A nanobody against a helix-turn-helix protein

The starting design was a nanobody of 123 residues, modelled with all three CDR loops against a helix-turn-helix domain-containing protein from Verrucomicrobiota. Every structure and outcome here came from computation, with no assay behind it.

The target sequence: METSLSTESKPKLVDANGLLEVLFDKSSRPSVRWVRQMQAQRKIPYVKIGHLVRFDVEEVRQALSENCTVNPRRR

The starting nanobody: QVQLVETGGGLVQAGGSLRLSCAASGSTSSILTMGWFRQAPGKEREFVATIINFNGDTYYADSVKGRFTISRDNGKNMVYLQMHSLKPEDTAIYYCAAALRITRYNRDAFDYWGQGTQVTVSS

The predicted pose of the binder on its target:
């Protein structure tokens, strides 16, 4: 089942692998499990679109830079 | 655009201590890693220490473990390198560096560099 992004024009949303590729240098890149742990600990924002989980890279970067807990977001 | 300014370098006797400071200014909200590198004459810039902003994890070159400590000032864009038990081989220009990515030691992953501060350790 596919879910379309339906809101206003927004920065690109990526899946967990896309997030890791942007945020981590290749030699330091963890597995998707790290992303799921960060979601569970409420340390990174994410967007639920139906059953899919997506990430706004710049929102995640800012949350990690500020070291703050964030709630999930729907898009 | 991020600017980094190092302070605290100087001349010190072997066995002595120094503390380097790095002030970051500009668009610092995107920085995920900060670190220190050094360059001795005729050598490539080498990794010294890094700190990951979101969790405070630190990583050190083997040559400085137990002698150097990297730390960060929460709420300020300041990074420090506390150096103890200095040796003549620690003589180098020390550079503060910042990255938009999380990286442990990869020099090429760092996007912004300071001008450097000289540390000279006499025997």
């Amino acid at each position: 089942m596919e879910t379309s992004l339906s809101t206003e024009s927004k920065p690109k949303l990526v899946d967990a692998n896309g997030l890791l590729e942007v945020l981590f240098d290749k030699s330091s890149r963890p597995s998707v499990r790290w992303v799921r742990q960060m979601q569970a600990q409420r340390k990174i924002p994410y967007v639920k679109i139906g059953h899919l989980v997506r990430f706004d890279v710049e929102e995640v970067r800012q949350a990690l830079s500020e070291n703050c807990t964030v709630n999930p977001r729907r898009r | 655009q991020v600017q980094l300014v190092e302070t605290g370098g100087g001349l010190v006797q072997a066995g002595g201590s120094l503390r380097l400071s790095c002030a970051a200014s500009g668009s610092t909200s995107s920085i995920l890693t900060m670190g220190w590198f050094r360059q001795a004459p005729g050598k490539e810039r080498e990794f010294v220490a890094t700190i990951i902003n979101f969790n405070g994890d630190t990583y050190y070159a083997d040559s400085v473990k137990g002698r150097f400590t990297i730390s960060r000032d929460n709420g300020k864009n300041m990074v420090y390198l506390q150096m103890h038990s200095l040796k003549p081989e620690d003589t180098a220009i020390y550079y503060c560096a910042a990255a938009l990515r999380i990286t442990r030691y990869n020099r090429d992953a760092f996007d912004y560099w300071g001008q450097g501060t000289q540390v000279t350790v006499s025997s």

Numbering runs sequentially along each chain, not by an antibody scheme. In CDR1, the binder's S29 hydrogen-bonded through backbone to the target's S65, and L32 lay against the helix bearing R61, L64 and S65. In CDR2, F54 rested on the target's W34, M38 and L64. CDR3 reached from the target's R61 to the stretch between L23 and S28. This design was the first lead.

We began with I102Q, and predicted binding was diminished by it. The binder's I102 had paired its backbone with the target's L23 and D25 while leaning on F24. With glutamine, no reliable pose emerged, suggesting that a long polar side chain suited this aromatic neighbourhood poorly.

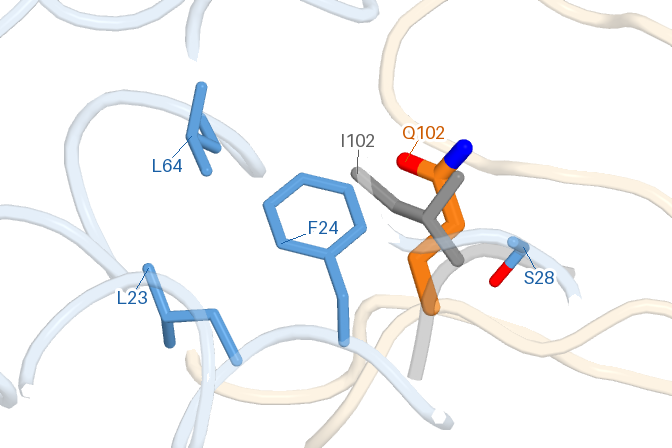
I102Q is shown near the target's L23, F24, S28 and L64, with the old side chain gray, the new one orange and target residues blue. Throughout, dashed lines are the polar contacts of just the one model drawn; the text goes by what most predictions agree on, which may be fewer bonds.

The binder was next altered by T28Y, and its modelled grip stayed about as it was. Threonine had only grazed the target's S65, and tyrosine found no lasting partner, so there seemed little to gain or lose.

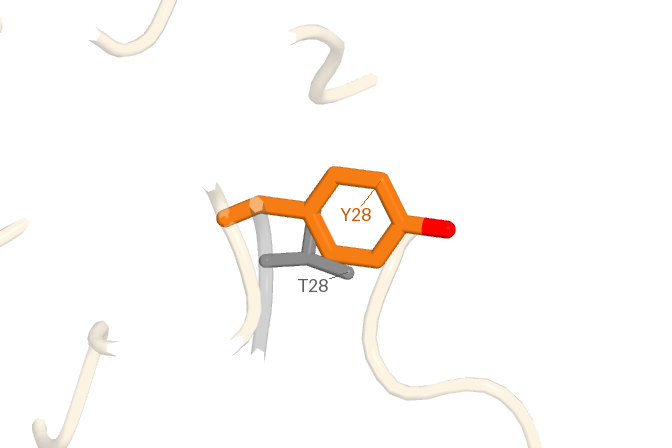
T28Y is shown, with no target residue near enough to draw.

The F54I/I102T design was predicted to bind far less tightly than the current lead. It had no dependable pose, leaving both F54's hydrophobic contacts and I102's backbone pairing in doubt. This design alone could not separate the two swaps.

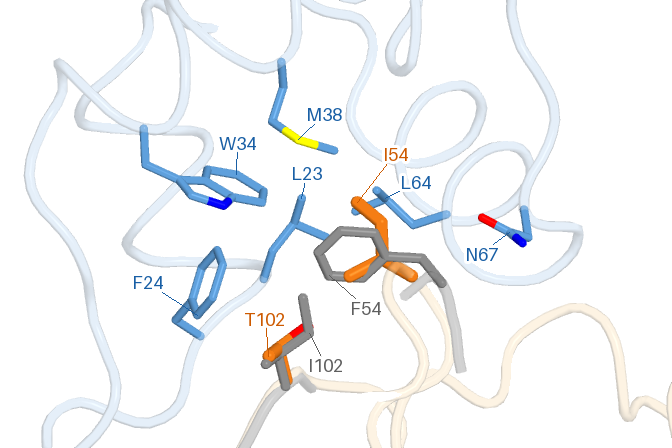
F54I/I102T is overlaid on the earlier pose, near the target's L23, F24, W34, M38 and L64.

We then examined I102T alone, and computed binding was essentially unaffected. Threonine kept the backbone bonds to the target's L23 and D25 and the contact with F24. That pointed to F54I, alone or in combination, as the previous design's problem.

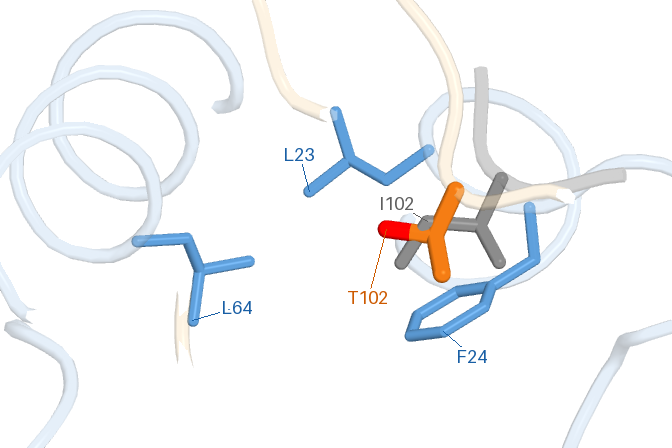
I102T is shown with the target's L23, F24 and L64.

The binder was altered by I52F, and its predicted grip tightened. Neither residue at this CDR2 position touched the target consistently, so the contacts did not explain the gain. I52F was carried forward in the current lead.

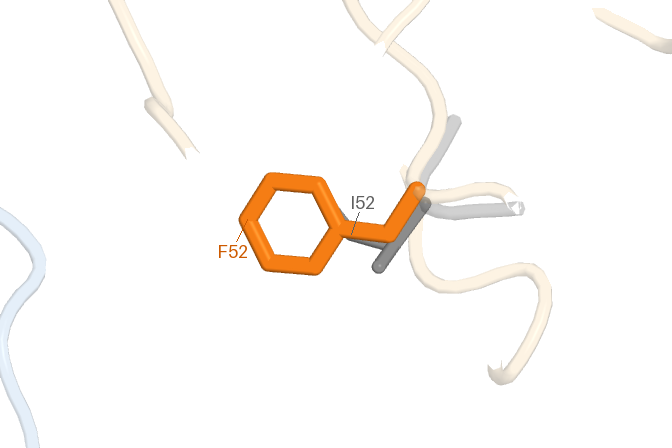
I52F is shown, with no target residue within drawing range.

The F54Y/R104P design was expected to bind about as tightly as the current lead. Tyrosine kept phenylalanine's packing and added a hydrogen bond to the target's W34, plus backbone bonds to K43 and L64. Proline, which has no backbone NH, still touched the target's S28 but lost arginine's bond to it. Other binder residues gained contacts with S65 and W34, while CDR3 gave up several with D25. Gains and losses may have cancelled, and neither swap was kept.

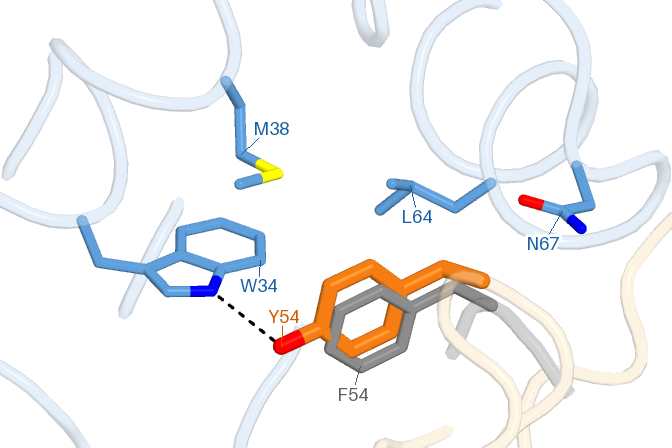
F54Y is shown with the target's W34, M38, L64 and N67.

Next came I31T/F54Y, and predicted binding was greatly diminished. The binder's I31 had made a backbone hydrogen bond to the target's S65, but this design could not be placed with confidence. Since tyrosine had just been accommodated, suspicion fell on I31T, though it was never tested alone.

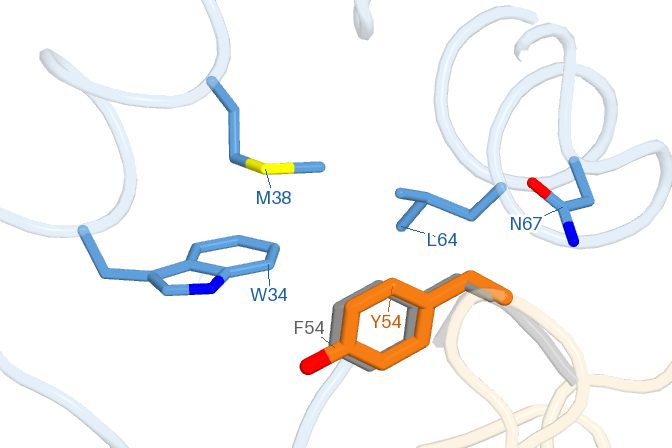
F54Y is overlaid on the earlier pose, beside the target's W34, M38, L64 and N67.

The swap F54Q loosened the binder's modelled grip. Glutamine still touched the target's M38 and L64, and paired its backbone with L64, but the packing on W34 was gone. An aromatic ring probably offered that tryptophan a better surface than a flexible amide could.

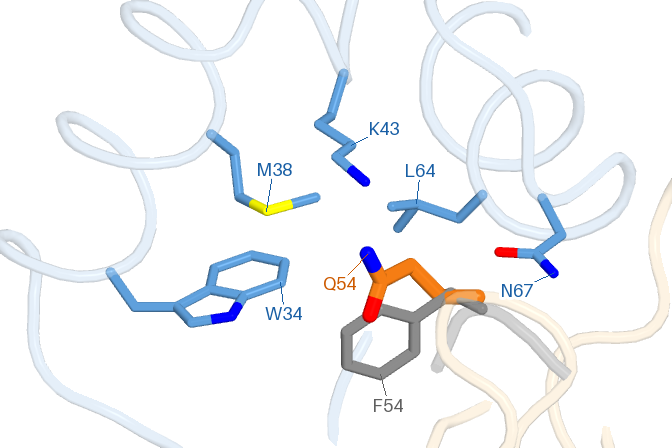
F54Q is shown among the target's W34, M38, K43, L64 and N67.

The S29H design was predicted to bind about as tightly as the current lead, and was set aside. Histidine made the same backbone hydrogen bond to the target's S65 as serine, a bond that apparently asked little of the side chain.

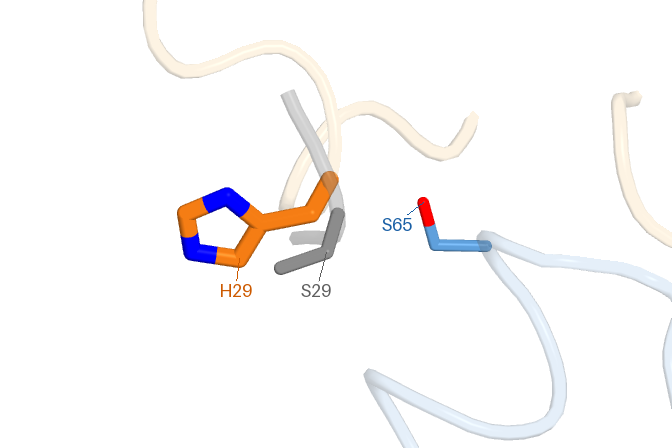
S29H is shown beside the target's S65.

We examined S29R/L32P, and computed binding fell sharply. No trustworthy pose remained to show position 29's bond to the target's S65, or position 32's packing on R61, L64 and S65. Proline may have bent CDR1 and removed leucine's hydrophobic surface, or arginine may have been repelled by R61. Neither swap was isolated.

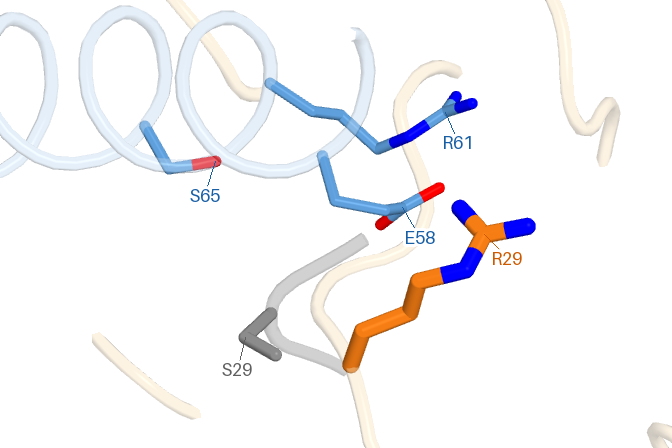
S29R is shown with the target's E58, R61 and S65.

The binder was altered by N106Y, and its predicted grip loosened. Asparagine had both touched and hydrogen-bonded to the target's D25, whereas tyrosine only touched it. The binder's T103 picked up a bond to D25, but A109 lost contact with it. A compact hydrogen-bond donor seemed to fit this carboxylate better than a bulky ring.

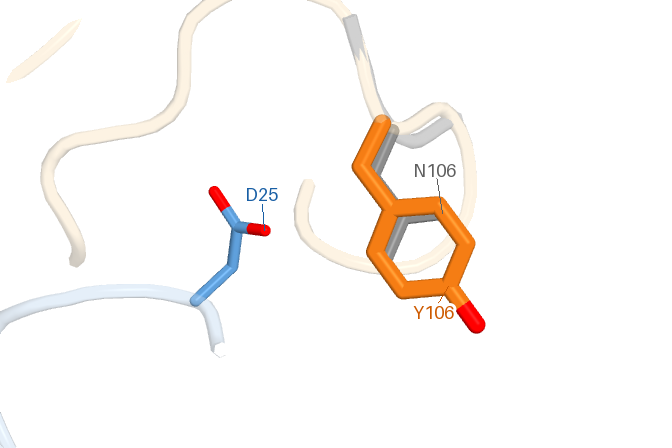
N106Y is shown beside the target's D25.

The L100R design was predicted to bind more tightly than the current lead. Leucine had offered only a backbone hydrogen bond to the target's R61. Arginine kept it, lay along R61 and formed a salt bridge with E58, while the binder's T28 gained a backbone bond to S65. The salt bridge and packing presumably outweighed the repulsion between the two arginines. The current lead now carried I52F/L100R.

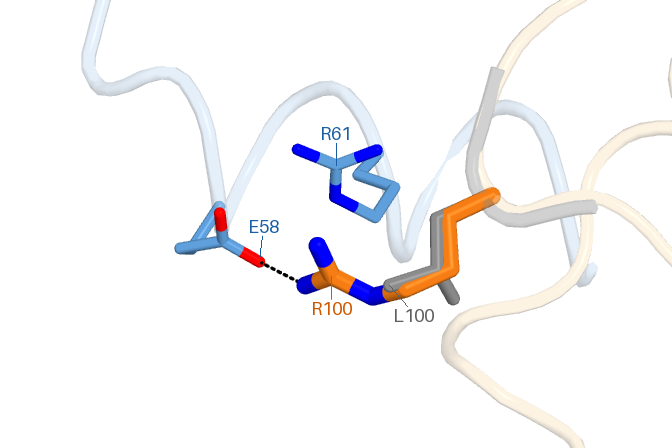
L100R is shown with the target's E58 and R61.

We examined F54L/A109K, and modelled binding was greatly diminished. Leucine touched the target's F24, W34 and L64 but no longer M38. Lysine lay against D25, as alanine had, without forming a salt bridge. CDR3 also shifted: the binder's R101 traded packing on F24 for bonds to the target's backbone, and R104 lost its bonds to S27 and S28. Either swap could have been responsible.

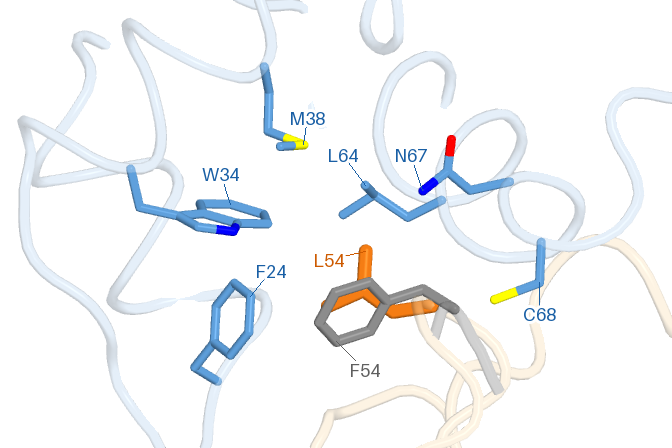
F54L is shown with target residues including F24, W34, M38 and L64.

The binder was altered by R100T/Y105R, and its computed grip loosened. Threonine retained the backbone bond to the target's R61 but lost the packing there and the salt bridge to E58. At position 105, tyrosine had only brushed the target's S27, and arginine made no stable contact. The missing salt bridge was the likelier cause, although the swaps came together.

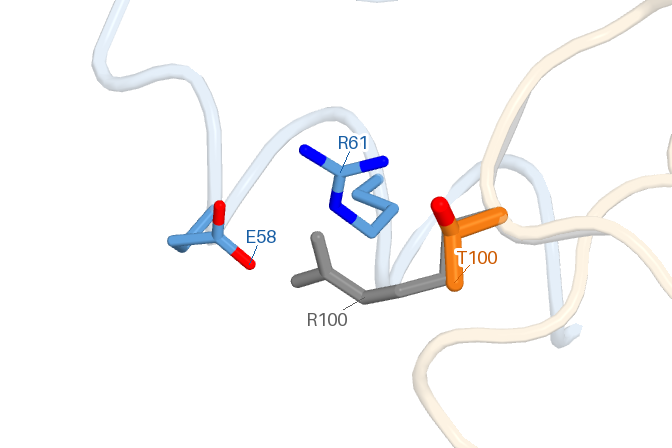
R100T is shown with the target's E58 and R61.

The S29H/F54Y design was expected to bind more tightly than the current lead. Histidine preserved the backbone bond to the target's S65. Tyrosine kept the packing on W34, M38 and L64, adding a hydrogen bond to W34 and backbone pairing with L64. S29H had been neutral on an earlier lead, which suggested that tyrosine supplied the gain, but F54Y was never tried alone. Both swaps joined the current lead.

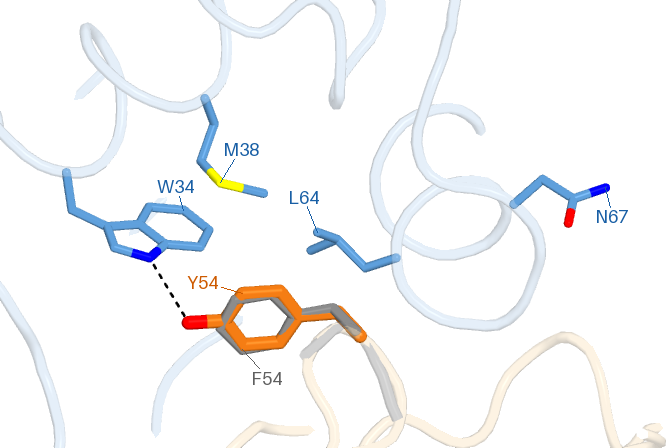
F54Y is shown against the target's W34, M38, L64 and N67.

We examined T28Y on this background, and predicted binding was little affected. Threonine's backbone bond to the target's S65 gave way to a glancing contact, so that bond appeared dispensable. Threonine stayed.

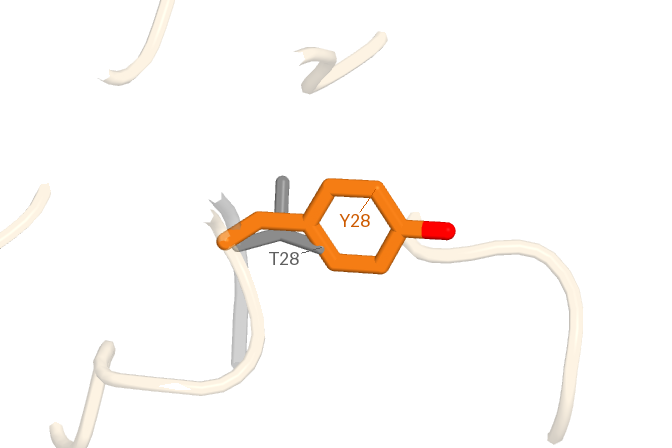
T28Y is shown, with no target residue close enough to appear.

The swap I102V loosened the binder's modelled grip. Valine kept the backbone pairing with the target's L23 and D25 and still touched F24. Elsewhere, despite a few new contacts, the binder's Y54 slid toward F24, losing its bond to W34 and its packing on M38, and R101 came off F24. The shorter side chain may have let its neighbours shift, but size alone was no explanation, since similarly sized threonine had been tolerated on the starting design.

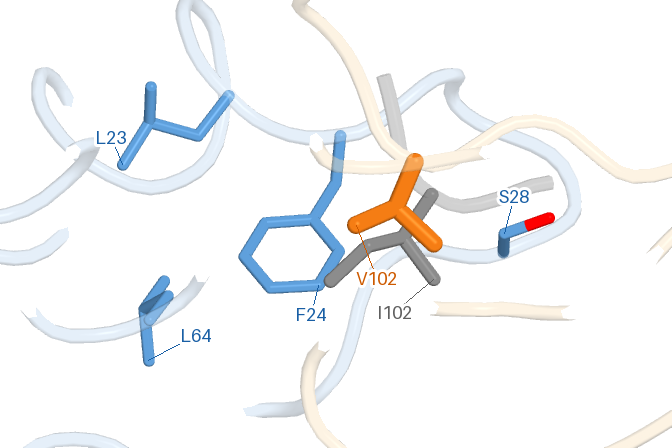
I102V is shown near the target's L23, F24, S28 and L64.

The best design overall therefore carried S29H/I52F/F54Y/L100R. It was predicted to bind far more tightly than the start, with a confidently modelled interface.

Its sequence: QVQLVETGGGLVQAGGSLRLSCAASGSTHSILTMGWFRQAPGKEREFVATIFNYNGDTYYADSVKGRFTISRDNGKNMVYLQMHSLKPEDTAIYYCAAARRITRYNRDAFDYWGQGTQVTVSS

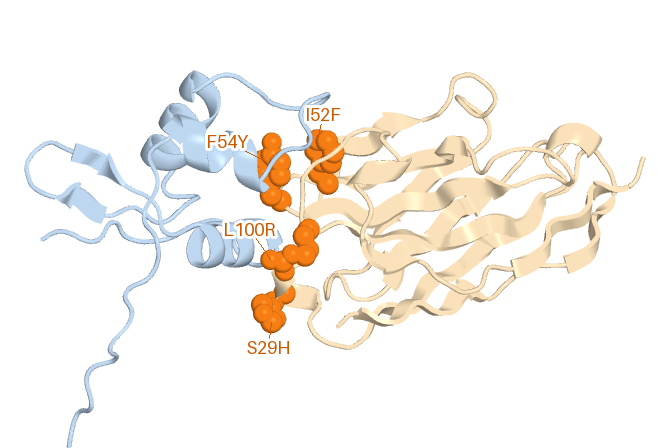
The whole final complex is shown, with the target pale blue, the binder pale orange and the changed side chains as orange spheres.

So what did this target want? The predictions favored an aromatic ring at binder position 54 against the target's W34, M38 and L64, with tyrosine able to add a hydrogen bond. They favored arginine at 100 to reach E58, and phenylalanine at 52 for reasons the contacts left open. Along the target's loop, they favored keeping I102 against F24 with its backbone paired, a small polar N106 for D25, and probably R104 beside S27 and S28. At the helix bearing S65, the binder's I31 and L32 seemed best left alone, while positions 28 and 29 allowed some variation.

The predictions argued against glutamine at 54 or 102, valine at 102 and tyrosine at 106. Less certainly, because the swaps came in pairs, they also disfavored aliphatic side chains at 54, threonine at 31 or 100, and proline at 32.